# Side-chain swaps in an antibody against 4a-hydroxytetrahydrobiopterin dehydratase

The target was 4a-hydroxytetrahydrobiopterin dehydratase from Chlorellaceae.

Target sequence: MCEQLSGWTVTEDGHGYLRLRQQYRMKSFLKALELCDRIAEVAEAEGHHPDVHVTGWNRLAVELWTHSRHGLTENDYIMAAKIDAIPKDDLLGGKKKKFGDI

Starting antibody Fv, with VH and VL each numbered sequentially: VH: EVQLVESGGGVVQPGGSLRLSCVASGFTISGHLMNWVRQAPGKGLEWVAFVLEENKYIYYAESVRGRFTISRDDSKNTVFLQMDSLRPEDTAIYYCAKADFSSSDSSSGGYFDHWGQGTLVTVSS VL: QSALTQPASVSGSPGQSITISCTGTTSEVASLNYVSWYQQHPGKAPKAIIFDASKRPSGISNRFSGSKFGNTASLTISGLQAEDEADYYCAALGNNLGWLFGGGTKVTVL

Here is the predicted structure of the unmutated complex.
């Protein structure tokens, strides 16, 4: 059984609330927006919506948290794993190595 | 009453394999992070792995990655730990533990609200 | 070497208050605001006594209290009793999704 959730980190926001965070380096701005669309489809189906940030034209950051709890729940972990399962290799750029090369 | 009962521990030679089981009662494991935490003799607690809801939401401690496999069968309310390529440093009591994120009415980082009694694994020549 | 540092032992007399520290680093620990504490008597499984730094699970005596300041979480046991003699562990989420445990503190009641 393959490990999932690799590349996600736990971060604390300015209010002390925990979030799951993942970052991607995209081939282009359009490819970043395309990944946002694929994430949006999963998020709408699950009823659980991440914060998404596209910056520096090709950098996509995804943050997960449960607003009503001001932090993490099991649903954030489930959503992170579903985002990891989205096919995205065709959209990713400049990635030095796969998850196991950290 | 919530209970977690581990089994499958024993004595094995280095390089050997064991499979641990953790049977839950008093709650359904569906929807909960289920964990293994180990404790070497005379030492502290070390988190080993978790699995959430389905067998594809899994994370391992670096010390066991590639050698141990966590899994669950929700229809049997059971969590498993397959341990391969065992080393003497894997000698420990292995606890099954349930993580809870929902006990707080605000932000939560999760904690282990229920633990089993543990099962002893001894890896020696 | 543990990402969460605890003293190896703390002792006190019956009726006193004692405090156990748990110090983390920002390079490994996601937040000490969400530290949990576990009591373990010899030969027994750990039991949660504090979560989210200061909250008590149902059934835990109010003699146990938790706090956090800076990079240090603290567990205080007031009105120390003989049954408080046990090992105590702090725990927190690591930056990489796994849980981190402190090395443990042996509490001795004199």
């Amino acid at each position: 059984m393959c490990e999932q959730l690799s590349g996600w980190t736990v971060t604390e926001d300015g209010h002390g609330y925990l979030r799951l965070r993942q970052q991607y380096r995209m081939k282009s701005f359009l490819k970043a927006l395309e990944l946002c669309d694929r994430i949006a489809e999963v998020a709408e189906a699950e009823g659980h919506h991440p914060d998404v940030h596209v910056t520096g034209w090709n950098r996509l950051a995804v943050e997960l948290w449960t607003h009503s709890r001001h932090g993490l729940t099991e649903n954030d972990y489930i959503m992170a794993a579903k985002i990891d399962a989205i096919p995205k290799d065709d959209l990713l750029g400049g990635k030095k190595k796969k998850f196991g090369d950290i | 009453e919530v209970q977690l009962v581990e089994s499958g521990g024993g004595v094995v030679q280095p390089g050997g394999s064991l499979r641990l089981s953790c049977v839950a009662s008093g709650f359904t494991i569906s929807g909960h992070l289920m964990n293994w935490v180990r404790q070497a003799p005379g030492k502290g607690l070390e988190w080993v792995a978790f699995v959430l809801e389905e067998n594809k939401y899994i994370y391992y401690a670096e010390s066991v990655r590639g050698r141990f496999t966590i899994s669950r069968d929700d229809s049997k309310n059971t969590v498993f730990l397959q341990m391969d390529s065992l080393r003497p440093e894997d000698t420990a009591i292995y606890y099954c533990a349930k993580a809870d994120f929902s006990s707080s009415d605000s932000s939560s980082g999760g904690y282990f609200d229920h633990w089993g009694q543990g099962t002893l694994v001894t890896v020696s020549s | 070497q543990s990402a969460l540092t605890q003293p190896a032992s703390v002792s006190g007399s019956p009726g006193q208050s004692i405090t156990i520290s748990c110090t983390g680093t920002t390079s490994e620990v996601a937040s000490l605001n969400y530290v949990s504490w576990y009591q373990q008597h010899p030969g027994k499984a750990p039991k949660a006594i504090i979560f989210d730094a200061s909250k008590r699970p149902s059934g835990i005596s109010n003699r146990f209290s938790g706090s956090k300041f800076g990079n240090t979480a603290s567990l205080t046991i007031s009105g120390l009793q003989a049954e408080d003699e046990a090992d105590y562990y702090c725990a927190a989420l690591g930056n990489n999704l796994g849980w981190l445990f402190g090395g443990g503190t042996k509490v001795t009641v004199l």

Every structure and effect on binding described here was predicted by a model, not measured.

## VH Gly31 to Asn and VH Asp100 to Glu

Gly31 in CDR-H1 and Asp100 in CDR-H3 both grazed the target's Glu74. With the two swaps, the modelled interface was essentially unchanged, and the starting antibody remained the working design.

Asn31 only brushed the target's Glu74 and Ile78, while Glu100 put a negative charge near Glu74. VH Ser102 also lost its backbone hydrogen bond to the target's Arg69, though these drawbacks made little difference overall.

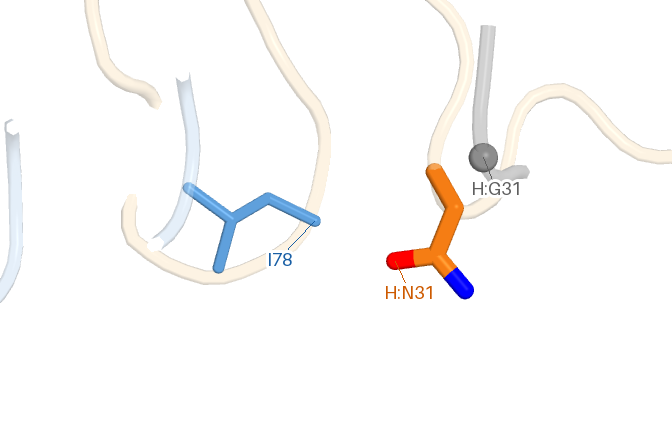
VH Gly31 to Asn near the target's Ile78, with the old side chain gray, the new one orange and target residues blue. These views use one predicted model apiece and draw its polar contacts as dashes; the text follows the consensus of the predictions, so the two can differ.

## VH Lys56 to Val and VH Tyr57 to Ser

In CDR-H2, Lys56 had no steady contact, and Tyr57 rested on Ala81 in a target helix. This mutant was far more likely to bind, by the model, and became the working design.

Ser57 packed against the target's Tyr77 and hydrogen-bonded to its backbone, while its own backbone bonded to the target's Gln4. Val56 lightly touched Gln4 and Ala81, and VH Glu53 gained packing on the target's Ile78. A small serine may have let the loop settle closer, though the swaps were not tested separately.

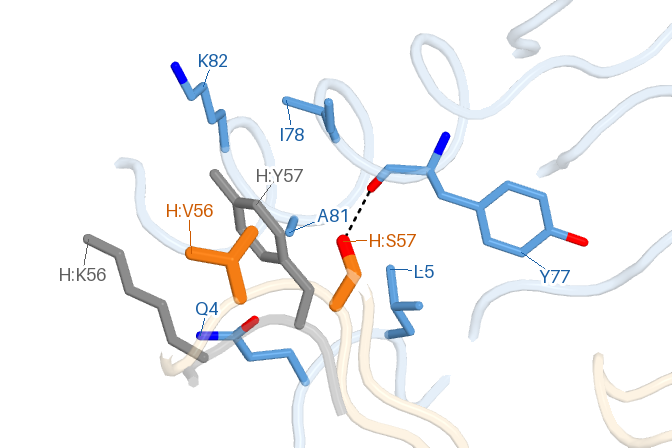
VH Tyr57 to Ser and Lys56 to Val, with the target's Gln4, Tyr77, Ile78 and Ala81.

## VH Glu53 to Leu and VH Phe101 to Tyr

Glu53 lay against the target's Ile78, and Phe101 in CDR-H3 against its Leu72, Thr73, Glu74 and Tyr77. The modelled interface deteriorated, so neither swap was kept.

Tyr101 preserved the ring's packing and added a hydrogen bond to Tyr77, but Leu53 left Ile78 and merely skimmed the target's Ala81. Either the branched leucine or the added hydroxyl could have fitted poorly.

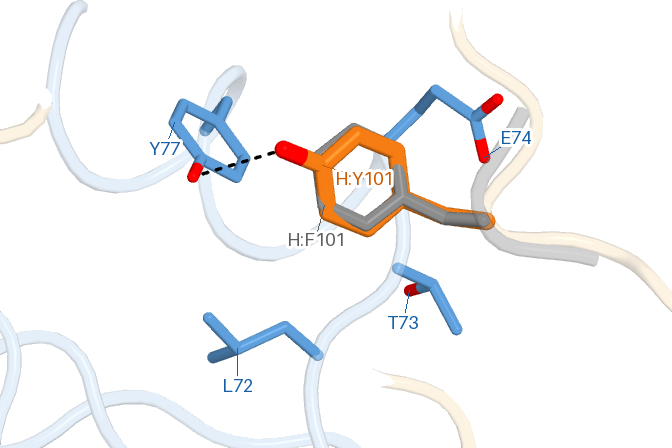
VH Phe101 to Tyr beside the target's Leu72, Thr73, Glu74 and Tyr77.

## VH Ser102 to Gly

This CDR-H3 serine hydrogen-bonded through its backbone to the target's Arg69. Removing the side chain improved the modelled interface, and the mutant became the working design.

Gly102 made the same bond, so the contacts did not explain the gain. Glycine's wider range of backbone angles may have eased the loop's fit.

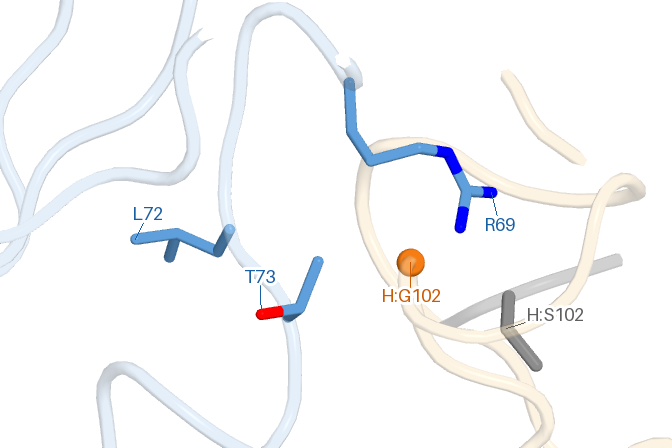
VH Ser102 to Gly near the target's Arg69, Leu72 and Thr73.

## VL Leu97 to Trp

Leu97 in CDR-L3 nestled against the target's Leu5, Trp8 and Thr9. By the model, the tryptophan mutant was much less likely to bind, and leucine stayed.

The complex could no longer be placed with confidence. Tryptophan's rigid double ring was probably too large for this mostly hydrophobic patch.

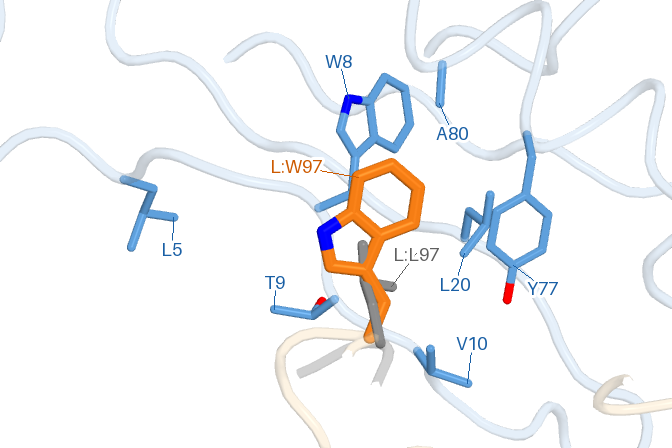
VL Leu97 to Trp among target residues including Leu5, Trp8, Thr9 and Val10.

## VH Phe50 to Arg

Phe50 in CDR-H2 pressed against the target's Leu5 and Tyr77. With arginine there, the modelled interface deteriorated sharply, and the swap was dropped.

No reliable binding geometry emerged. The likely cost was replacing a nonpolar ring with a charge that neither target side chain could neutralize.

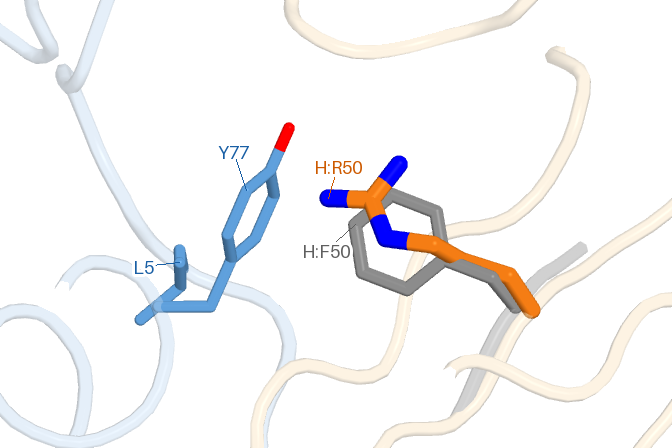
VH Phe50 to Arg beside the target's Leu5 and Tyr77.

## VL Asn33 to Tyr

Asn33 in CDR-L1 hydrogen-bonded to Glu12 on a target strand. The model rated the mutant less likely to bind, leaving the working design as it was.

Tyr33 packed on the target's Val10 and Leu18, and VL Tyr34 gained packing and a hydrogen bond with the target's Leu72. However, Glu12 lost its bonds to both position 33 and VL Ser31. VL Ala30 also came off Val10, and VH Phe50 off the target's Leu5. The ring seemed to shift the binder, sacrificing more than it added.

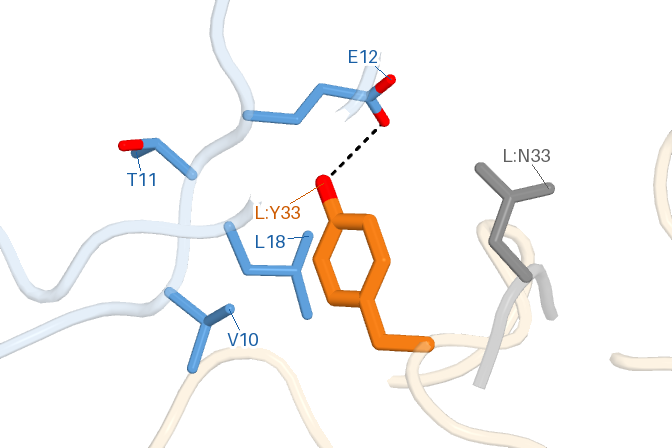
VL Asn33 to Tyr near the target's Val10, Glu12 and Leu18, with the old binder laid onto the new pose.

## VH Leu52 to Phe and VL Ser31 to Glu

Leu52 in CDR-H2 sat on the target's Glu74, Tyr77 and Ile78, while Ser31 touched and hydrogen-bonded to its Glu12. Together, these swaps made binding far less likely, by the model, and both were discarded.

The prediction gave no trustworthy arrangement of the partners. Phe52 may have crowded the helix, Glu31 may have repelled Glu12, or both.

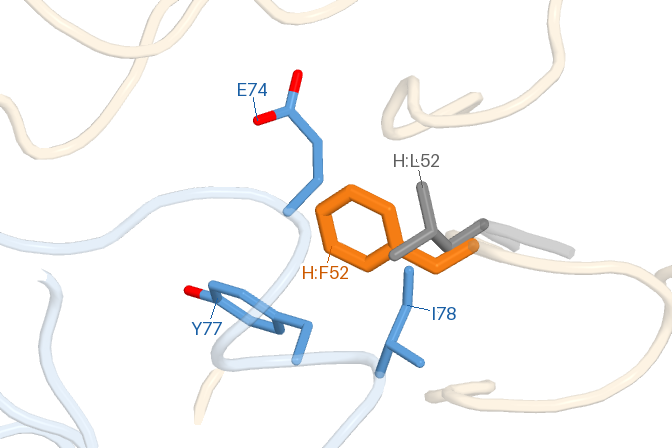
VH Leu52 to Phe beside the target's Glu74, Tyr77 and Ile78.

## VH Gly31 to Arg and VH Ser57 to Glu

Gly31 had only slight contact with the target's Glu74, whereas Ser57 packed on its Tyr77 and bonded to that residue's backbone. The modelled interface deteriorated badly, and the working design stood.

Arg31 hydrogen-bonded to the target's Asn75 and packed on Ile78, and VL Leu97 reached the target's Leu20 and Tyr77. Glu57, though, lay on the target's Ala81 without serine's hold on Tyr77. That loss plausibly outweighed the gains, although Arg31 could have shared the blame.

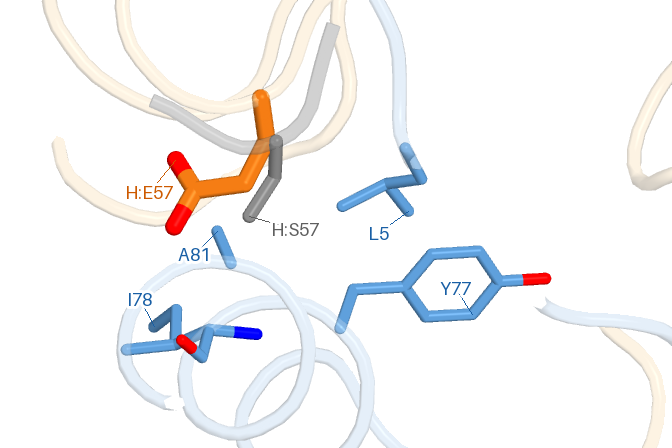
VH Ser57 to Glu with the target's Leu5, Tyr77, Ile78 and Ala81.

## VH Ser57 to Gln

Here the serine bonded to the target's Tyr77 backbone was replaced alone, by an uncharged residue. The mutant was much less likely to bind, according to the model, so serine stayed.

Gln57 packed on the target's Ile78 and Ala81 instead of Tyr77, and VH Tyr60 lost contact with the target's Gln4. Like tyrosine and glutamate, glutamine was probably too long to tuck in where serine did.

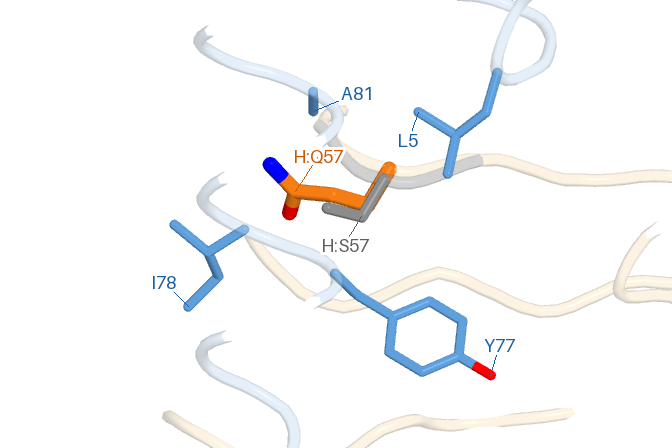
VH Ser57 to Gln with the target's Leu5, Tyr77, Ile78 and Ala81.

## VH Leu52 to Val and VH Ser104 to Tyr

Leu52 touched the target's Glu74, Tyr77 and Ile78, and the backbone of Ser104 in CDR-H3 bonded to its Arg69. The mutant was about as likely to bind, by the model, and was not adopted.

Val52 kept Glu74 and Ile78 but fell short of Tyr77. Tyr104 packed against Arg69, while the backbone bonds to it from VH positions 102 and 104 disappeared. The new packing may have offset those losses.

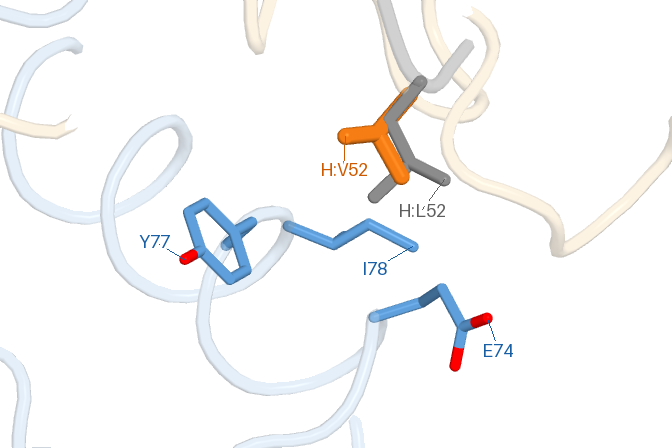
VH Leu52 to Val beside the target's Glu74, Tyr77 and Ile78.

## VH Ser107 to Trp

Ser107 in CDR-H3 just brushed the target's Arg69. Tryptophan caused the modelled interface to deteriorate and was not retained.

Trp107 found packing on the target's Tyr17 and His70, so the contacts offered no clear explanation. Accommodating its bulk may have strained the loop.

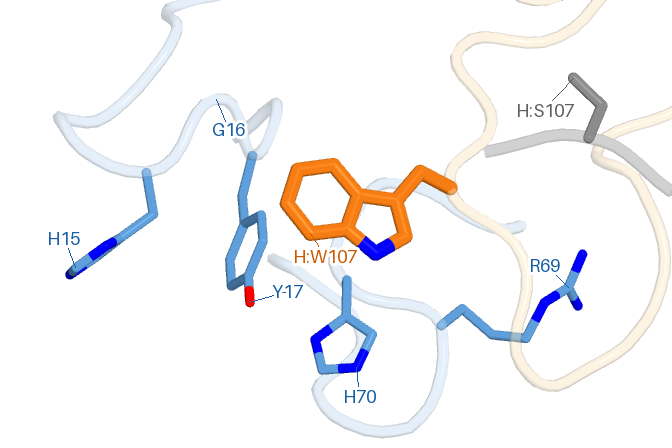
VH Ser107 to Trp near the target's Tyr17, Arg69 and His70, with the old binder laid onto the new pose.

## VH Asp105 to Ser and VL Gly94 to Ser

Both residues made only glancing contact, Asp105 in CDR-H3 with the target's Arg69 and Gly94 in CDR-L3 with its Val10. The modelled interface improved, and both swaps entered the working design.

Ser105 formed a backbone hydrogen bond to Arg69, while Ser94 still only skimmed Val10. The new bond was a plausible cause, but neither swap was tried alone.

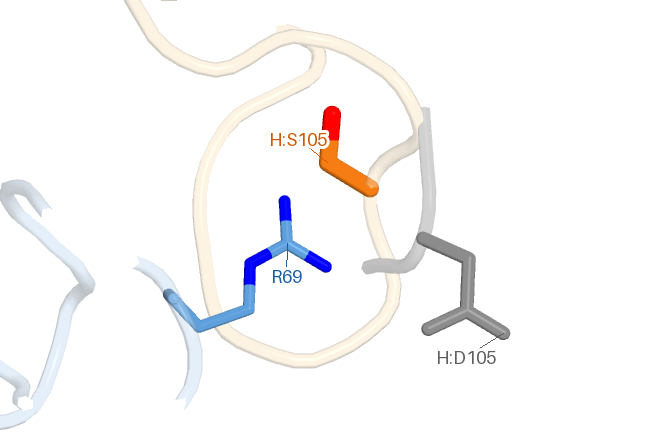
VH Asp105 to Ser beside the target's Arg69.

## VH Ser103 to Asp

The backbone of Ser103 in CDR-H3 hydrogen-bonded to the target's Arg69 and Glu74. By the model, aspartate made binding less likely, and serine was kept.

Asp103 lost those bonds and hardly touched Arg69. Repulsion from Glu74 may have displaced the loop, outweighing any attraction to the arginine.

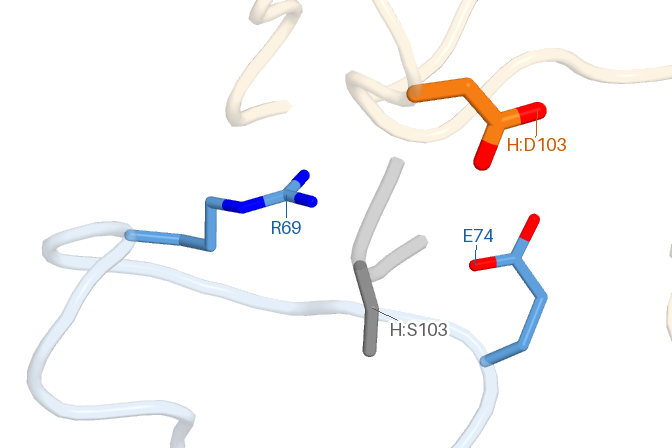
VH Ser103 to Asp near the target's Arg69 and Glu74, with the old binder laid onto the new pose.

## VH Glu53 to Gly

Glu53 in CDR-H2 leaned on the target's hydrophobic Ile78. The glycine mutant was more likely to bind, by the model, and took over as the working design.

Gly53 scarcely touched Ile78, but VH Val56 now packed against it. Removing the side chain may have made room for valine, which the earlier leucine would not have done.

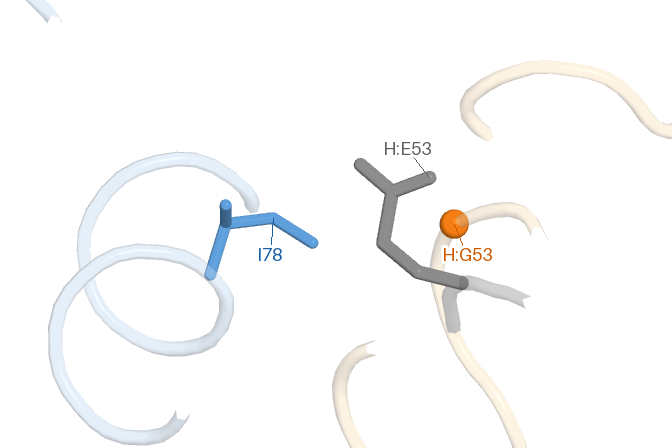
VH Glu53 to Gly beside the target's Ile78.

## VH Gly31 to Asp and VH Ser57 to Arg

Gly31 still grazed the target's Glu74, and Ser57 held its Tyr77 through packing and a hydrogen bond. The modelled interface deteriorated severely, and neither swap was carried forward.

The model could not dock this mutant confidently. Arg57 fitted the pattern of long side chains faring poorly there, but Asp31 may also have repelled Glu74.

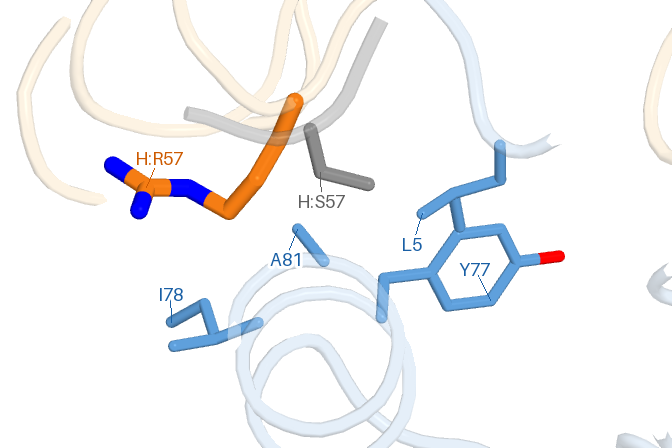
VH Ser57 to Arg with the target's Leu5, Tyr77, Ile78 and Ala81.

## The resulting design

The best design combined VH Glu53 to Gly, Lys56 to Val, Tyr57 to Ser, Ser102 to Gly and Asp105 to Ser with VL Gly94 to Ser. By the model, it was far more likely to bind than the starting antibody, and its interface was predicted confidently.

Final sequence: VH: EVQLVESGGGVVQPGGSLRLSCVASGFTISGHLMNWVRQAPGKGLEWVAFVLGENVSIYYAESVRGRFTISRDDSKNTVFLQMDSLRPEDTAIYYCAKADFGSSSSSSGGYFDHWGQGTLVTVSS VL: QSALTQPASVSGSPGQSITISCTGTTSEVASLNYVSWYQQHPGKAPKAIIFDASKRPSGISNRFSGSKFGNTASLTISGLQAEDEADYYCAALSNNLGWLFGGGTKVTVL

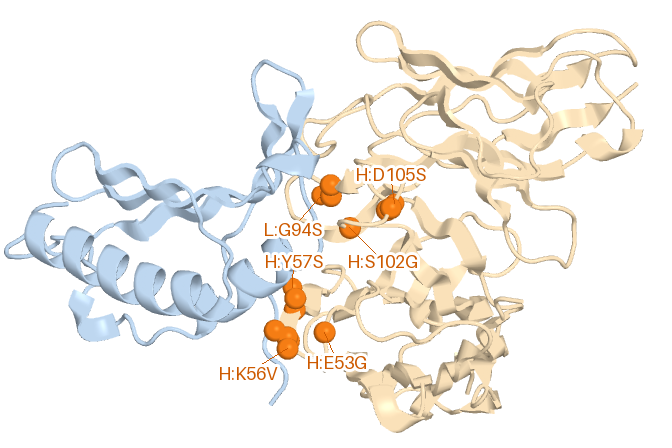
The whole final complex, with the target pale blue, the binder pale orange and side chains that differ from the start as orange spheres.

## What the predictions favored

At the target's Leu5, Tyr77 and Ile78, the predictions favored hydrophobic side chains: Phe at VH 50 and 101, Leu at VL 97, Val at VH 56, and Leu or perhaps Val at VH 52. Small residues suited the neighboring positions, with Gly at VH 53 and especially Ser at VH 57, bonded to the Tyr77 backbone. VH Ile58, Tyr59 and Tyr60 extended the interface along the target's Gln4 and Leu5.

Around the target's Arg69 and Glu74, the predictions preferred Gly or Ser at VH 102, 103, 105 and 107, which bonded mainly through their backbones. On the target's strands, they favored the small polar VL Ser31 and Asn33 at Glu12, alongside VL Tyr34 at Gly16 and Leu18 and the VL Asn95 backbone at Val10.

The swaps to avoid, by the model, were long side chains at VH 57, arginine at VH 50, aspartate at VH 103, and big rings at VL 33, VL 97 or VH 107. Added contacts often came with a poorer prediction, while most of the retained swaps made a side chain smaller.